# Side-chain changes in a nanobody against a clostridial PPC domain-containing protein

A lone lysine supplies the only positive side chain in the binding site on this PPC domain-containing protein from Clostridia. The rest of the site offers aliphatic side chains on strands, scattered aspartates and loops with accessible backbone. All structures and outcomes here are computed, and experiments might show different effects on binding.

Target sequence: MLKEYEVKNVYMGRLPYGADLIEELTEIVKEKKIKAGKVTVIGAVKQGVISFYDQEEQEYYDEIFDEKLEIANCTGNISLKDAKPMIHAHISFGNEKGEMFGGHLSSGTIIFAGEYIIEEFAGEPFKRGLDKVTGLTLWE

Starting nanobody sequence: QVQLQESGGGLVQPGGSLRLSCAASGDILRFSLDGWYRQSPGKQRELVATILRSGKALHVYSVKGRFTISRENAKNAWYLQMNSLKPEDTGVYYCHALAVNEPDSWGQGTQVTVSS

Numbering runs sequentially along each chain and follows no antibody scheme. At the start, the binder's CDR3 meets target Lys46 and the loop from Pro16 to Ala19, while CDR1 reaches target Gly18 and Ile110. CDR2 spans target Ser107 and Asp62, and the framework lies against target Ile64 and Asp66. All changes are in the binder, and each mutant is built on and compared with the best design so far.

## 1. Positions 58, 98 and 100

Changing leucine 58 to phenylalanine, leucine 98 to arginine and valine 100 to isoleucine makes predicted binding far weaker. The mutant cannot be placed reliably, so its contacts are unknown. Binder Leu98 originally rests against target Gly18 and Lys46, where arginine may suffer charge repulsion, although the added bulk elsewhere could also matter.

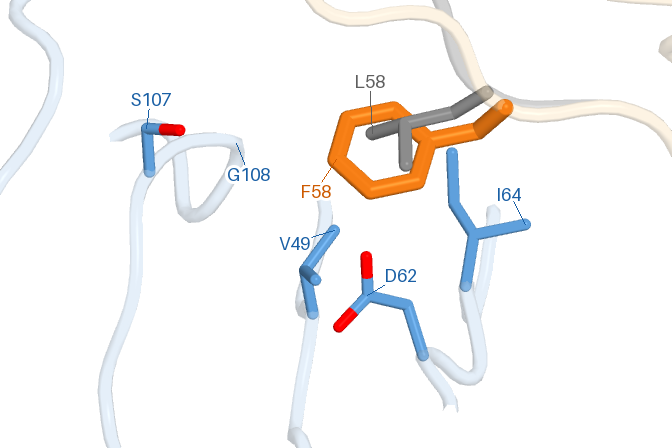
Leucine 58 to phenylalanine near target Val49, Asp62 and Ile64, with the old side chain gray, the new one orange and target residues blue. Only one of the repeated predictions is pictured each time, with dashes for its possible hydrogen bonds; the text follows the consensus of the predictions, so the two can differ.

## 2. Positions 33 and 100

With leucine 33 to methionine and valine 100 to histidine, computed binding stays about level, and the starting design is retained. Methionine takes over the contact with target Ile110, and histidine those with target Pro16 and Ala19. Binder Lys56 gains a hydrogen bond to target Ser107 while binder Tyr37 loses one to target Asp66, so gains and losses may cancel.

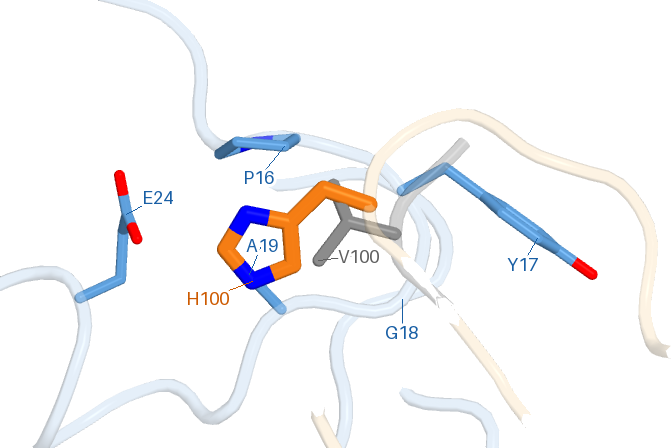
Valine 100 to histidine beside target Pro16 and Ala19.

## 3. Positions 32, 33 and 34

Serine 32 to isoleucine, leucine 33 to alanine and aspartate 34 to methionine leave predicted affinity essentially unchanged and are not kept. Isoleucine cannot make serine's hydrogen bond to the target Gly18 backbone, and alanine falls short of target Ile110. Compensation may come from binder Leu98 shifting onto Ile110 and a new salt bridge between binder Lys64 and target Glu63.

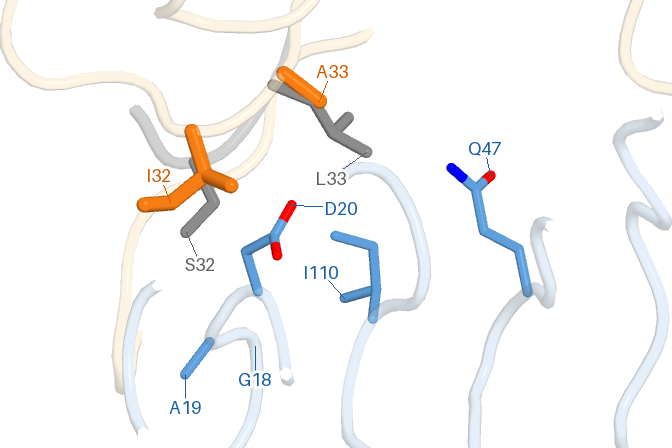
Serine 32 to isoleucine and leucine 33 to alanine, with target Gly18, Asp20 and Ile110.

## 4. Positions 52, 101 and 102

This mutant combines leucine 52 to histidine, asparagine 101 to methionine and glutamate 102 to methionine, and the modelled interface deteriorates sharply. Histidine finds hydrogen bonds to target Asp20 and Glu23. However, binder Met101 keeps only the main-chain hydrogen bond with target Tyr17, losing the one made by asparagine's amide. That loss may contribute, as may the withdrawal of binder Leu98 from target Gly18 and Lys46.

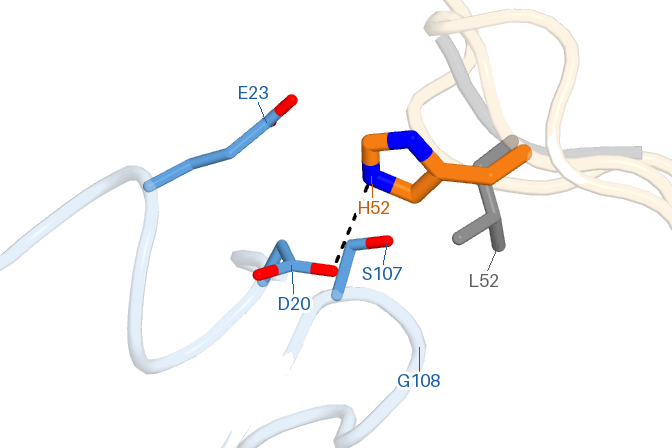
Leucine 52 to histidine among target Asp20, Glu23 and Ser107.

## 5. Positions 32, 98 and 101

After serine 32 to leucine, leucine 98 to valine and asparagine 101 to glycine, computed binding goes down steeply. The side-chain hydrogen bonds to the backbone of target Gly18 and Tyr17 disappear, and the shorter valine only grazes the target. Binder Leu32 does meet target Ala19, but this nonpolar contact appears to be a poor exchange.

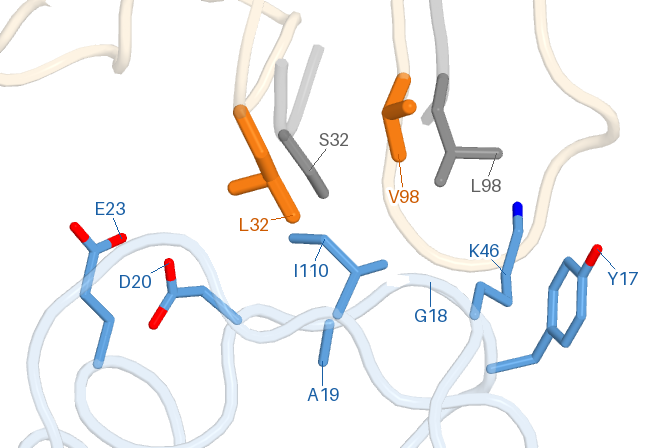
Serine 32 to leucine and leucine 98 to valine, with target Gly18, Ala19 and Lys46.

## 6. Positions 54, 100 and 101

Serine 54 to glycine, valine 100 to isoleucine and asparagine 101 to proline give much weaker predicted binding. Proline has neither a backbone NH nor a side-chain amide, and hydrogen bonding to target Tyr17 vanishes. Binder Ile100 sits against target Gly18 instead of Pro16 and Ala19, suggesting that CDR3 no longer fits this loop as before.

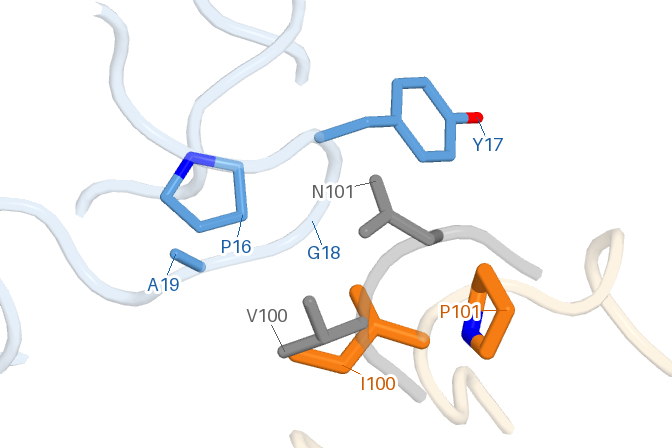
Valine 100 to isoleucine and asparagine 101 to proline along target Pro16 to Ala19.

## 7. Positions 53, 101 and 104

The changes are arginine 53 to glutamate, asparagine 101 to threonine and aspartate 104 to tyrosine. Predicted affinity decreases greatly, and no dependable bound arrangement emerges. Tyrosine cannot replace aspartate's salt bridge to target Lys46, threonine may miss the target Tyr17 backbone, and glutamate brings a like charge near target Glu23. Any of these could contribute.

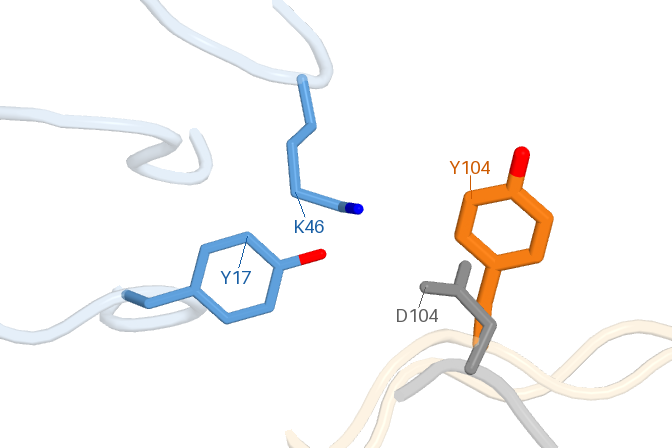
Aspartate 104 to tyrosine near target Tyr17 and Lys46.

## 8. Positions 32 and 52

With serine 32 to threonine and leucine 52 to valine, the modelled interface improves, and this mutant becomes the best design so far. Threonine preserves the hydrogen bond to target Gly18 and adds contact with target Ala19, plausibly through its extra methyl group. Valine stays against target Ser107 but leaves Gly108, while binder Lys56 gains hydrogen bonds to Ser107. Neither change can be credited alone.

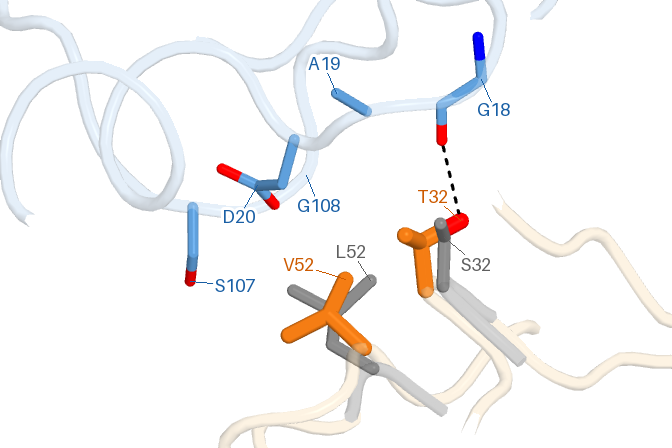
Serine 32 to threonine and leucine 52 to valine, with target Gly18, Ala19 and Ser107.

## 9. Positions 34, 52 and 53

Aspartate 34 to serine, valine 52 to leucine and arginine 53 to glutamine make predicted binding stronger, and all are carried forward. The restored leucine again covers target Gly108. Yet glutamine gives up a salt bridge that arginine had formed with target Glu23, and binder position 34 has no lasting contact before or after. The contacts do not readily explain the gain.

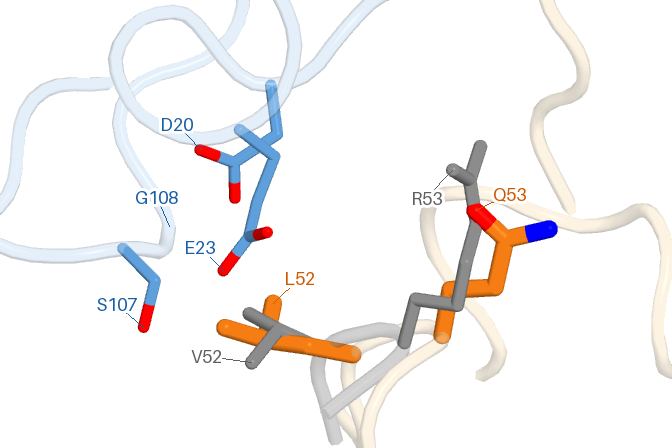
Valine 52 to leucine and arginine 53 to glutamine near target Glu23, Ser107 and Gly108.

## 10. Positions 29, 57 and 104

On changing leucine 29 to threonine, alanine 57 to leucine and aspartate 104 to glutamate, computed binding goes up, making this the best design so far. Glutamate keeps the salt bridge to target Lys46 and also lies against that residue, probably helped by its extra methylene. Binder positions 29 and 57 make no persistent target contact, though indirect contributions remain possible.

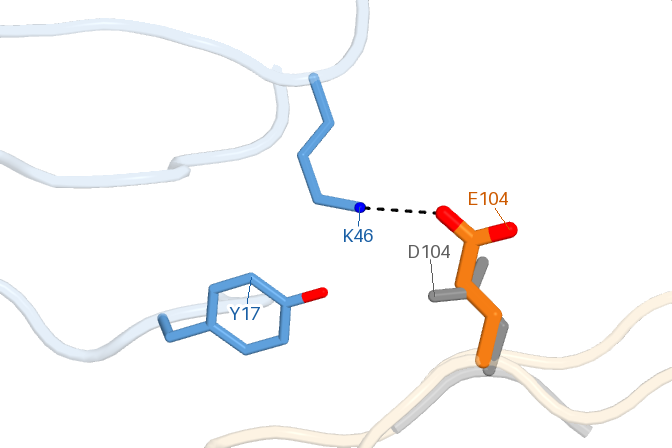
Aspartate 104 to glutamate beside target Tyr17 and Lys46.

## 11. Positions 33, 56 and 98

This mutant carries leucine 33 to alanine, lysine 56 to arginine and leucine 98 to proline, and predicted affinity decreases. Arginine maintains lysine's links to target Asp62 and Ser107 and also bonds to the Ser107 backbone. The likelier cost lies with alanine and proline, which abandon the leucines' contacts with target Ile110, Gly18 and Lys46.

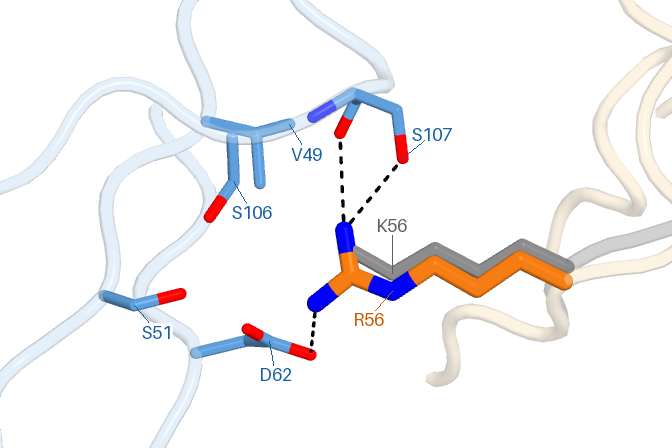
Lysine 56 to arginine with target Asp62 and Ser107.

## 12. Positions 32, 33 and 59

Threonine 32 to leucine, leucine 33 to isoleucine and histidine 59 to lysine send computed binding far down. The binder's placement becomes too uncertain to assign contacts. Binder His59 only brushes target Ile64 beforehand, whereas binder Thr32 hydrogen-bonds to target Gly18. Removing that hydroxyl may matter, although mutant 3 tolerates its absence in another setting.

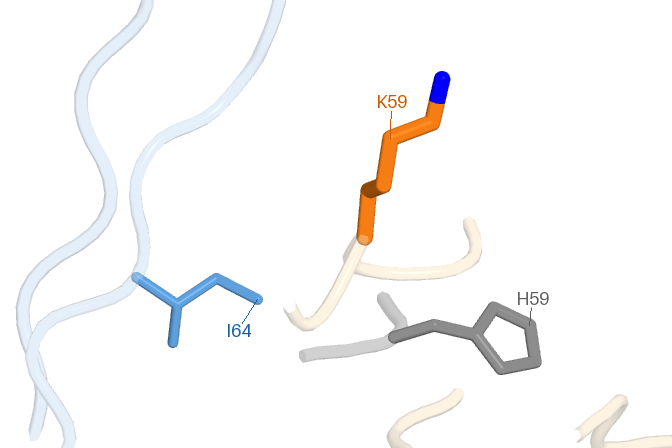
Histidine 59 to lysine near target Ile64, with the mutant laid onto the earlier design's pose.

## 13. Positions 32, 33 and 100

When threonine 32 to leucine accompanies leucine 33 to glutamate and valine 100 to leucine, predicted binding is far weaker. Again there is no trustworthy model of the complex. Besides removing the hydroxyl that bonds to target Gly18, the changes would put a carboxylate against nonpolar target Ile110, probably an unfavorable pairing.

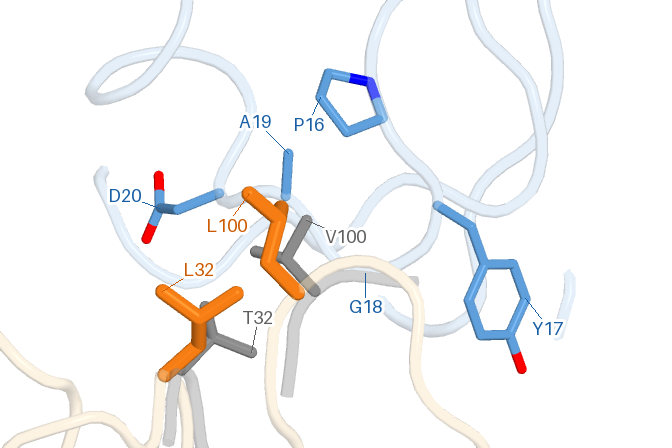
Valine 100 to leucine and threonine 32 to leucine along target Pro16 to Asp20.

## 14. Positions 33, 56 and 104

With leucine 33 to valine, lysine 56 to histidine and glutamate 104 to asparagine, the modelled interface deteriorates. Valine still reaches target Ile110. Histidine reduces the salt bridge with target Asp62 to a hydrogen bond and loses target Ser107, while asparagine scarcely meets target Lys46. The loss of charge pairing is a plausible cause.

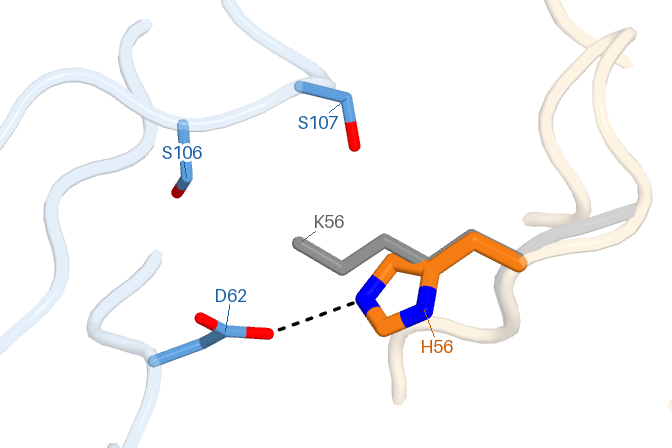
Lysine 56 to histidine near target Asp62, Ser106 and Ser107.

## 15. Positions 32, 33 and 102

Threonine 32 to tyrosine, leucine 33 to tyrosine and glutamate 102 to isoleucine produce a large decrease in predicted affinity. Binder Tyr32 and Tyr33 form hydrogen bonds to target Glu24 and Gln47, respectively, and position 102 remains peripheral. However, the bond to target Gly18 is lost, and binder Glu104 fits less closely against target Lys46. The rings may be too bulky to preserve the earlier fit.

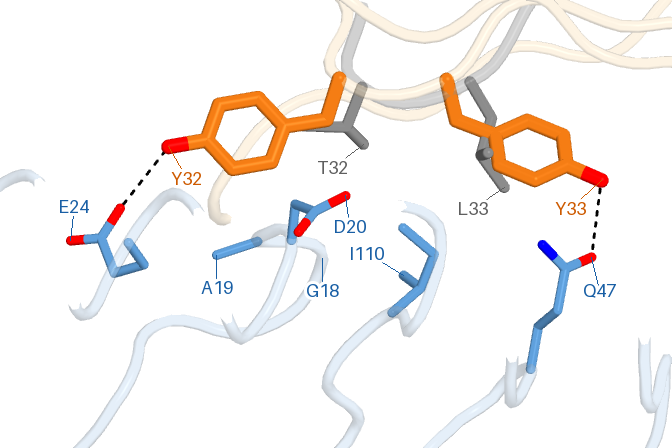
Threonine 32 to tyrosine and leucine 33 to tyrosine, with target Gly18, Glu24, Gln47 and Ile110.

## 16. Positions 58, 98 and 102

Following leucine 58 to tyrosine, leucine 98 to phenylalanine and glutamate 102 to threonine, computed binding goes down sharply. Both rings touch more of the target, with tyrosine adding Val49, Asp62 and Ser107, and phenylalanine adding Ile110. Meanwhile, hydrogen bonds from binder Leu47 to target Asp66 and from binder Lys56 to target Ser107 disappear. Bulk may displace these neighbors, but the contacts only partly explain so large a drop.

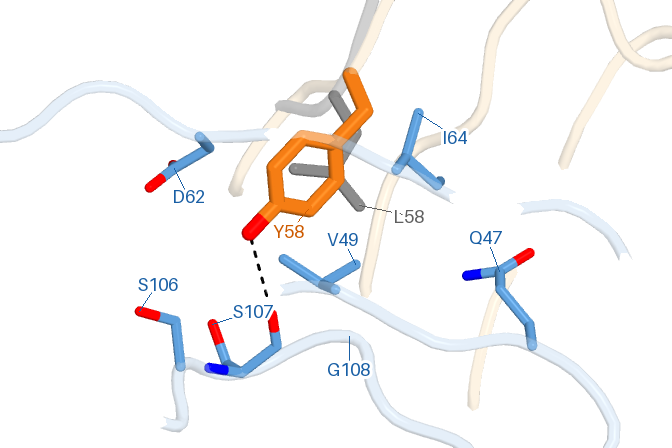
Leucine 58 to tyrosine among target Val49, Asp62, Ile64 and Ser107.

## The resulting design and what the predictions favor

Mutant 10 is the best design overall, with far stronger predicted binding than the start. It carries leucine 29 to threonine, serine 32 to threonine, aspartate 34 to serine, arginine 53 to glutamine, alanine 57 to leucine and aspartate 104 to glutamate.

Final nanobody sequence: QVQLQESGGGLVQPGGSLRLSCAASGDITRFTLSGWYRQSPGKQRELVATILQSGKLLHVYSVKGRFTISRENAKNAWYLQMNSLKPEDTGVYYCHALAVNEPESWGQGTQVTVSS

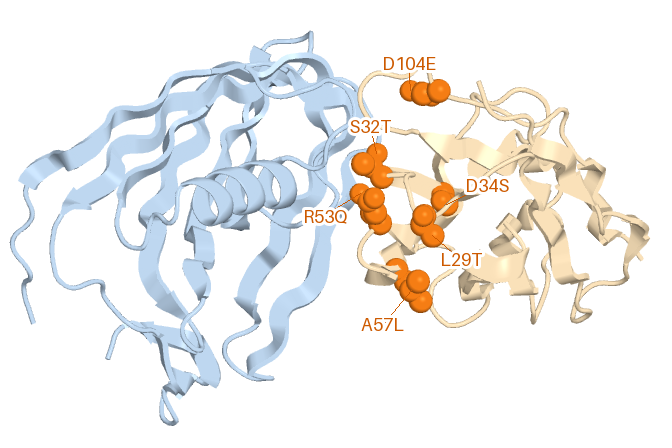
The final complex, with the target pale blue, the binder pale orange and side chains that differ from the start as orange spheres.

Because every mutant combines changes, preferences at single positions are inferences. The predictions favor compact polar side chains that bond to the target's loop backbone: binder Thr32 for target Gly18, and binder Asn101 for target Tyr17. They also favor complementary charges, with binder Glu104 opposite target Lys46 and a positive residue at binder position 56 opposite target Asp62.

Medium-sized aliphatic residues supply most of the remaining fit. Binder Leu33 covers target Ile110, binder Leu52 target Ser107 and Gly108, and binder Leu58 target Ile64. In CDR3, Leu98 meets target Gly18 and Lys46, and Val100 meets target Pro16 and Ala19. Framework Tyr37 and Leu47 hold target Asp66.

The predictions argue against combinations that replace binder Asn101 or Leu98, neutralize the charges at 56 and 104, put leucine at 32, or add aromatic rings at 32, 33 or 58. On this surface, they favor preserving the bonds to the loop backbone and the charge pairs with target Lys46 and Asp62 over gaining contact through bulk.